# Mutational analysis of a minibinder against an excisionase-family protein

The surface that this minibinder covers has two parts: a helical face rich in lysine, and a loop in which arginines lie among glycines and hydrophobic residues. It belongs to a DNA binding domain-containing protein of the excisionase family from Micromonospora. All structures and outcomes described here are computational predictions, untested by experiment.

Target sequence: MSEPVFLDMQQLADRYGVSKEWVKIRVKRREIPFTRLPGGRLVRFSREQVAQIDQLGAPEPALNGPLGRAA

Starting binder, 83 residues: SFFDFEADEERGIEDFLIELMQEDNPEEALRGKSPSLKEGLREISKNPKIRKKVIDIALGIIKKGEYEEEKRNARVLLKMLLN

The binder's first helix runs across this surface, with E14, L17, I18 and M21 against target R41. Binder Y67, E69 and E70 meet the same target loop. Each mutant is made from the working design, the best design up to that point.

## E14W and Q22R

Relative to the starting design, E14W with Q22R makes the predicted interaction far weaker. Binder E14 forms salt bridges with target R36 and R41, while binder Q22 packs against target M9, L42 and V43 and hydrogen-bonds to the backbone of R41 and V43. The mutant cannot be placed reliably. Removing an acid and adding a base probably suits this positive surface poorly, although the two effects cannot be separated.

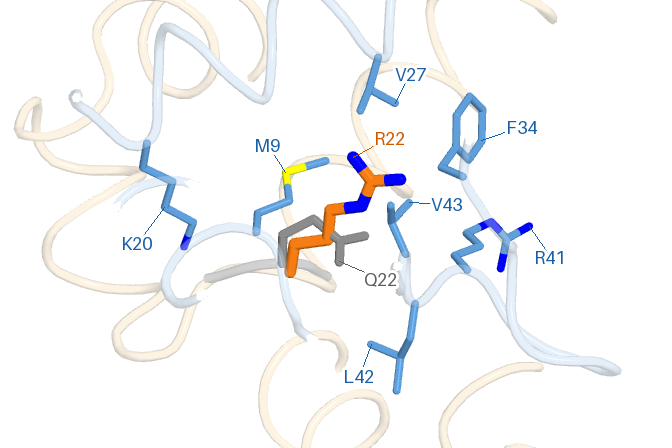
Q22R overlaid on the earlier pose, with the old side chain gray, the new one orange, and target residues including M9, K20, R41 and V43 blue. Only one of the repeated predictions is pictured each time, with dashes for its possible hydrogen bonds; only those that persist from model to model count as bonds in the text.

## M21E

The M21E mutant is predicted to bind far more weakly than the working design. Binder M21 lies against target R41, and with glutamate there, no dependable complex emerges. An acid beside arginine looks attractive, but this position may instead need nonpolar contact with the arginine's long side chain.

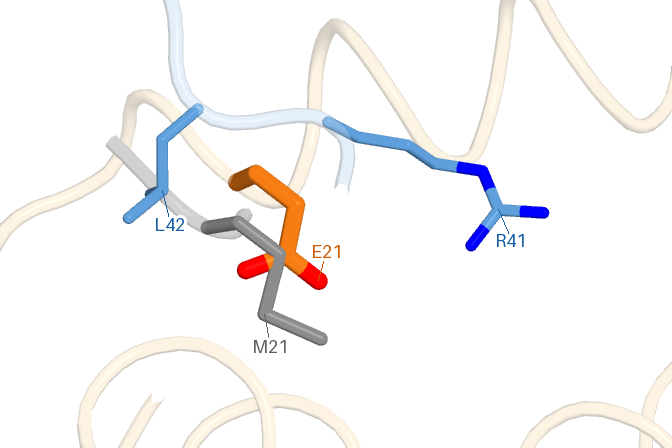
M21E beside target R41 and L42.

## Q22D

Where Q22D is made, predicted affinity slips. The aspartate keeps contact with target M9 and forms a salt bridge with K20, but gives up the packing against L42 and V43 and the hydrogen bonds to the loop backbone. Binder E69 also loses its salt bridge to target R44. Unlike an amide, a carboxylate cannot donate a hydrogen bond, which plausibly costs more than the new charge pair returns.

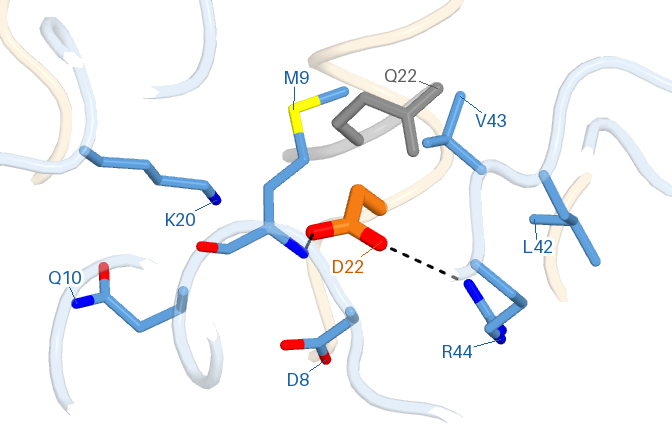
Q22D among target M9, K20, L42 and V43.

## E14K

The computed outcome for E14K is a large loss against the working design. No trustworthy pose is found, but repulsion is a likely cause, since lysine puts a positive charge where glutamate pairs with target R36 and R41.

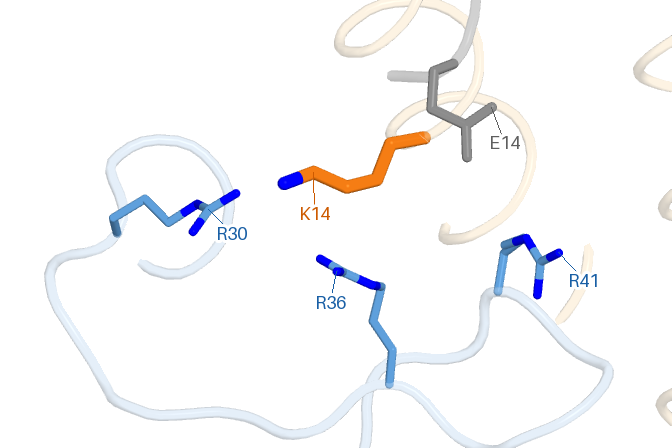
E14K with target R30, R36 and R41.

## E19N and L37M

Together, the binder mutations E19N and L37M make the modelled interaction neither stronger nor weaker. N19 still rests against target K24, losing both the salt bridge to it and an unfavorable approach to target E21, changes that may cancel. Binder M37 only grazes K24. Binder F2 gains packing with target I25 and K28, and binder D15 with K28, without net benefit. The starting design is retained.

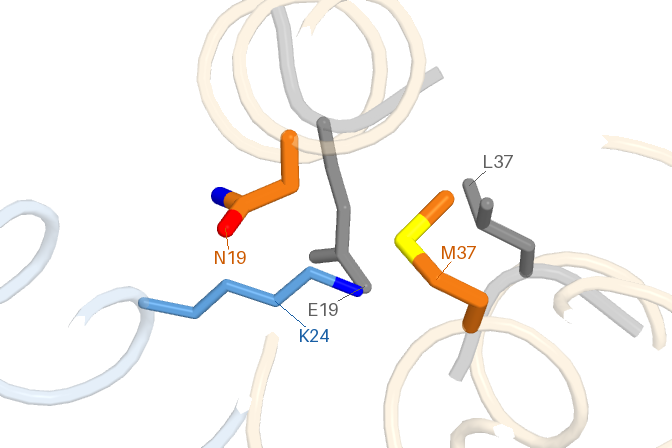
E19N and L37M near target K24.

## I61E and Y67V

Binding of the I61E, Y67V mutant is predicted to be far weaker than that of the working design. Binder I61 scarcely reaches target R41, whereas Y67 covers target L37, G40 and L42 and hydrogen-bonds to the P38 backbone. The mutant's placement is uncertain. Losing the ring may be responsible, as may introducing a charge at a hydrophobic position.

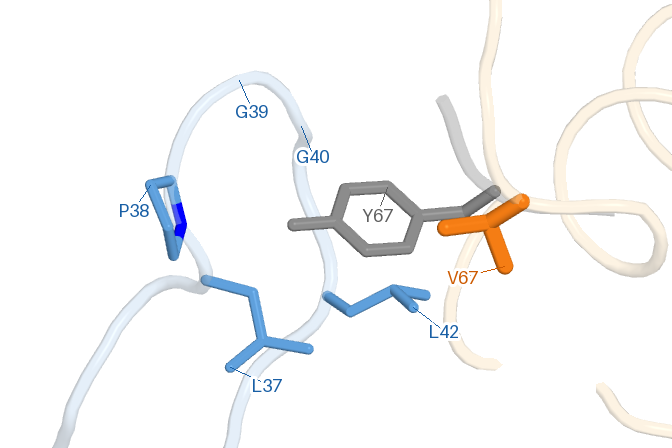
Y67V overlaid on the earlier pose, beside target L37, P38, G40 and L42.

## L17D and D24Y

With L17D and D24Y, expected affinity falls sharply. Binder L17 packs against target R41, and D24 makes only marginal contact with target K20. The mutant yields no reliable structure of the complex. As with M21E, an acid replaces a nonpolar neighbor of R41, but D24Y may share the blame.

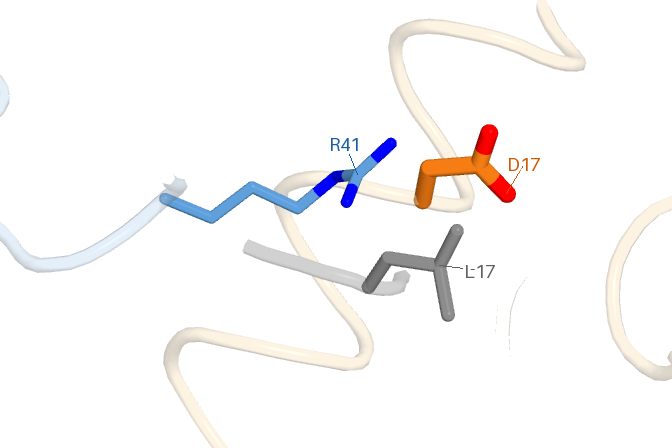
L17D overlaid on the earlier pose, next to target R41.

## E14D and E19F

For E14D with E19F, the predicted outcome is a large gain, and both mutations enter the working design. D14 keeps the salt bridges to target R36 and R41, though it no longer packs against R41. F19 lies across target K24 and K28, and the like-charge approach to target E21 disappears.

An aromatic ring suits the hydrocarbon stems of lysines, so F19 is the likelier source of the gain, although it is not tested alone here. The added packing by binder F2 and D15 also appears in the E19N, L37M mutant, so it seems insufficient as an explanation.

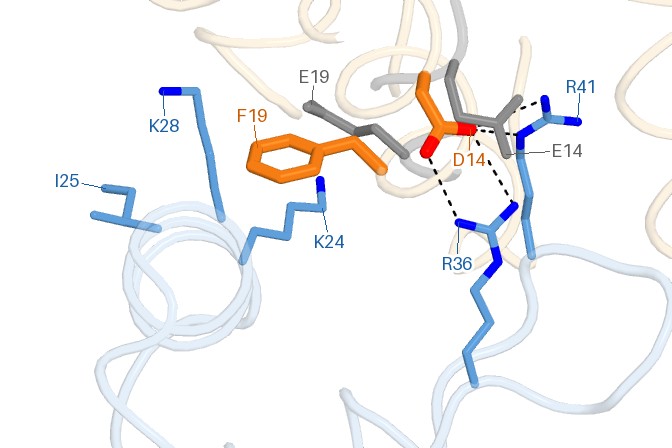
E19F and E14D with target K24, I25, K28, R36 and R41.

## D14Q and E23H

Relative to the new working design, D14Q with E23H makes the predicted interaction far weaker. Binder D14 pairs with target R36 and R41, and binder E23 with target K20 and K24. The mutant has no well-defined pose, perhaps because charge pairing is removed from both parts of the site at once.

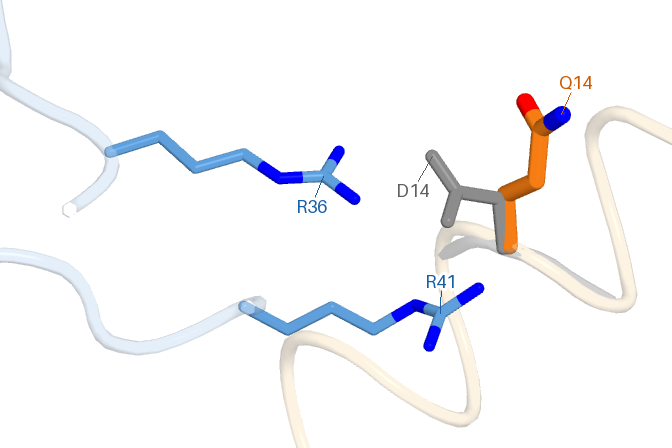
D14Q overlaid on the earlier pose, facing target R36 and R41.

## Q22N

The Q22N mutant shows stronger computed binding than the working design and replaces it. Asparagine preserves the packing against target M9, L42 and V43 and the hydrogen bonds to the loop backbone, while binder D24 gains a salt bridge to target K20. The shorter amide may seat the helix more snugly, but its own unchanged contacts do not explain the gain.

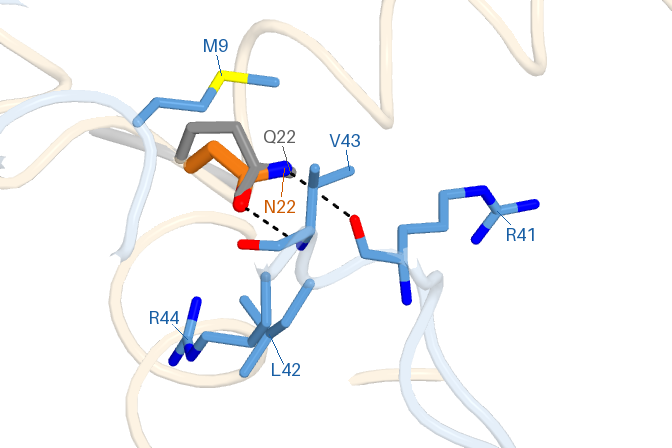
Q22N among target M9, R41, L42 and V43.

## R11L and D14T

Where R11L and D14T are made, modelled affinity drops steeply. R11L removes a positive charge near target R30, which now pairs with binder D15. However, T14 loses both arginine salt bridges and only brushes target R36, and binder L17 no longer packs against target R41. These losses probably outweigh the new contacts, which include binder F19 against target M9 and V27, though R11L may carry its own cost.

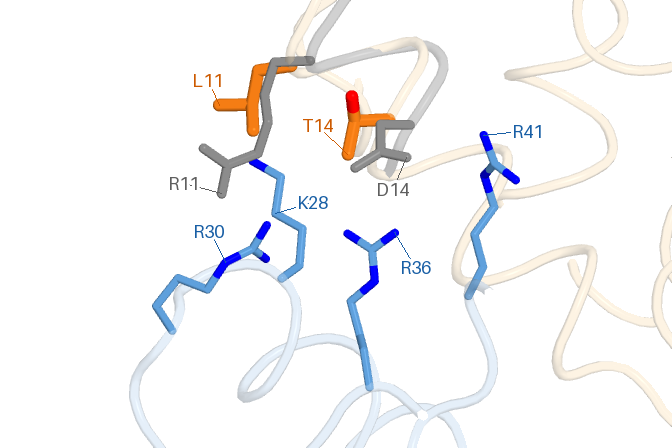
D14T and R11L with target K28, R30, R36 and R41.

## F2Y and D14E

The predicted result of F2Y with D14E is a gain, and both are carried forward. Y2 keeps the backbone hydrogen bond to target K28 but loses the packing against I25 and K28. E14 retains both salt bridges and again packs against target R41. Glutamate's extra methylene may account for the improvement, which would imply that the earlier E14D was merely tolerated, but neither mutation is isolated.

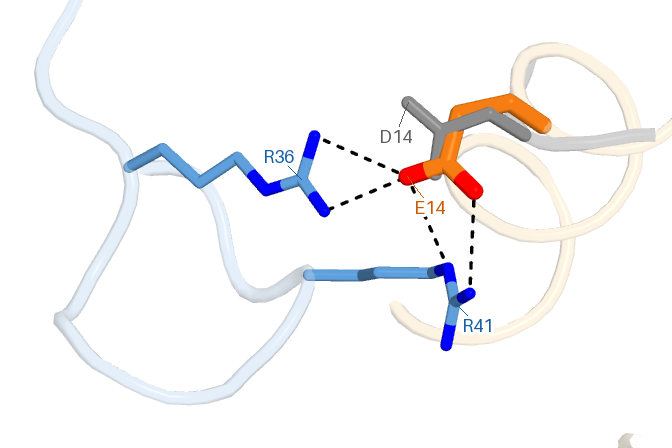
D14E beside target R36 and R41.

## L17S and Y67V

Combining L17S and Y67V makes the computed interaction far weaker. S17 exchanges packing against target R41 for a hydrogen bond. V67 reaches only target L42, giving up L37, P38 and G40, and binder E69 loses its salt bridge to target R44. A new salt bridge from binder E70 to R41 apparently does not compensate. Both mutants containing Y67V fare badly, which suggests that the ring matters without proving it.

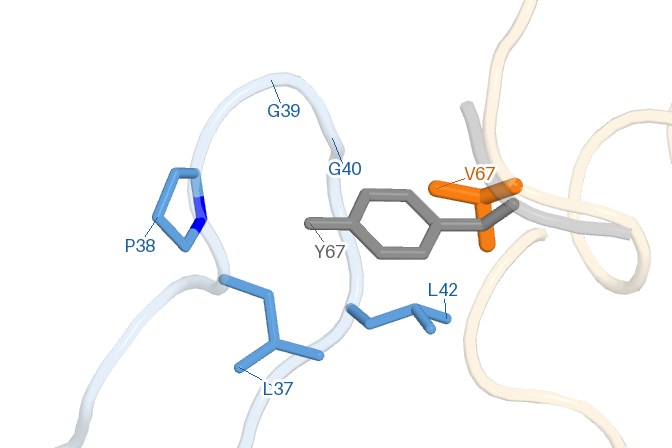
Y67V against target L37, P38, G39, G40 and L42.

## F19Q

Predicted binding of the F19Q mutant is far weaker than that of the working design. The ring spanning target K24 and K28 is removed, and the binder can no longer be positioned with confidence. This single mutation supports the inference that nonpolar packing on these lysines is important to the working design.

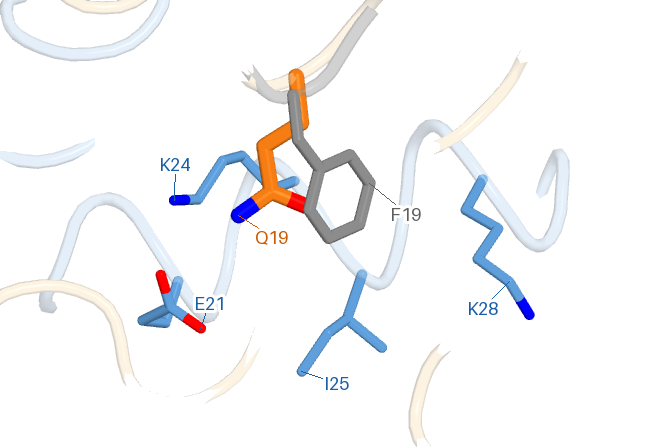
F19Q overlaid on the earlier pose, near target E21, K24, I25 and K28.

## E14L

With E14L, expected affinity declines. Leucine makes only glancing contact with target R36 and R41 and cannot form salt bridges. Binder E70 picks up a salt bridge to R41, perhaps softening the loss, but hydrophobic bulk appears to be no substitute for the acid.

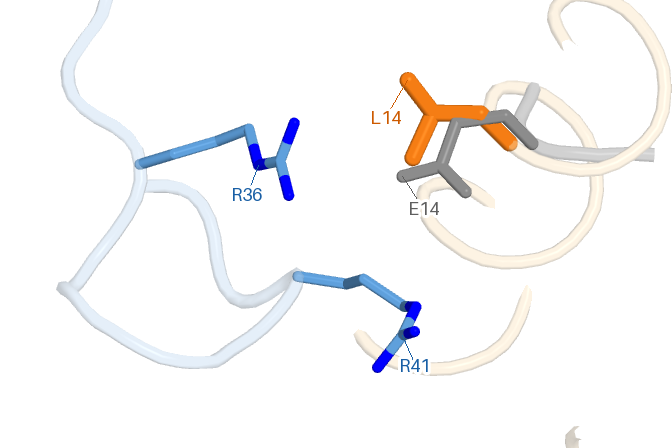
E14L beside target R36 and R41.

## I57D and E69L

Against the working design, I57D with E69L is predicted to be a wash, and neither is kept. D57 loses a faint contact with target R41. L69 gives up the salt bridge to target R44 and only skims target L42. That salt bridge therefore seems dispensable, unless the two mutations offset each other.

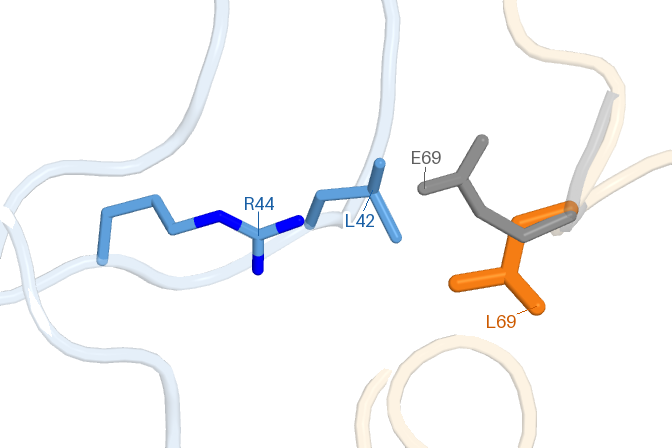
E69L near target L42 and R44.

## N22Y and E69N

N22Y with E69N makes the modelled interaction far weaker. Binder N22 fits against target M9, L42 and V43, and E69 pairs with target R44; the mutant gives no credible pose. Since position 69 tolerates leucine in the preceding mutant, the likelier cause is that tyrosine is too large for the amide's site.

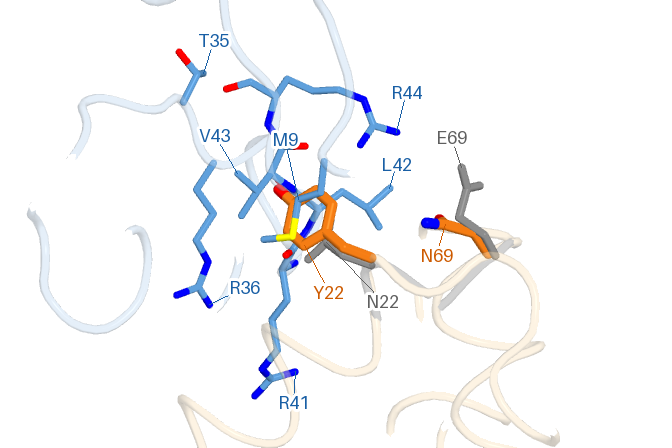
N22Y and E69N overlaid on the earlier pose, with target M9, R41, L42, V43 and R44.

## The design carrying F2Y, E19F and Q22N

The best design carries F2Y, E19F and Q22N, with position 14 returned to glutamate. It is predicted to bind far more strongly than the starting design, and its interface is modelled with confidence.

Final sequence: SYFDFEADEERGIEDFLIFLMNEDNPEEALRGKSPSLKEGLREISKNPKIRKKVIDIALGIIKKGEYEEEKRNARVLLKMLLN

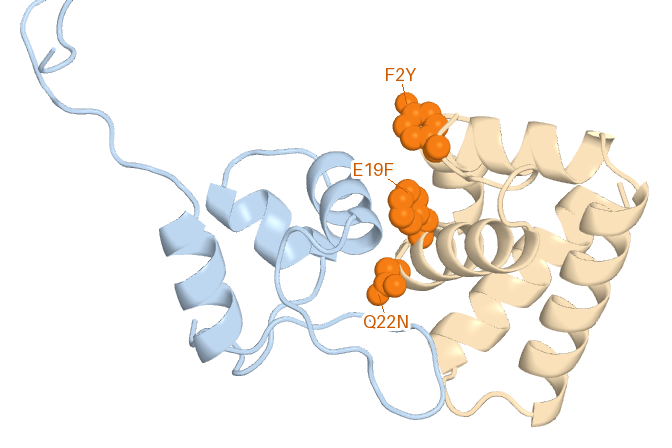
The final complex, with the target pale blue, the binder pale orange, and the side chains changed by F2Y, E19F and Q22N as orange spheres.

## What the target asks of a binder

The predictions favor an acid at binder position 14, probably glutamate, to pair with target R36 and R41. They favor phenylalanine at 19, across target K24 and K28, and an amide at 22, preferably asparagine, to hydrogen-bond with the backbone of target R41 and V43. Nonpolar side chains at binder 17 and 21 and tyrosine at 67 appear to complete the hold on the loop, although 17 and 67 are tested only in double mutants.

The predictions disfavor a positive or neutral residue at 14, glutamine in place of the ring at 19, and charged or bulky residues at 22. Although the surface is basic, added acids at 21 and 22 lower predicted affinity. This target appears to reward one well-placed acid at its arginine pair, together with nonpolar packing along its lysine and arginine side chains.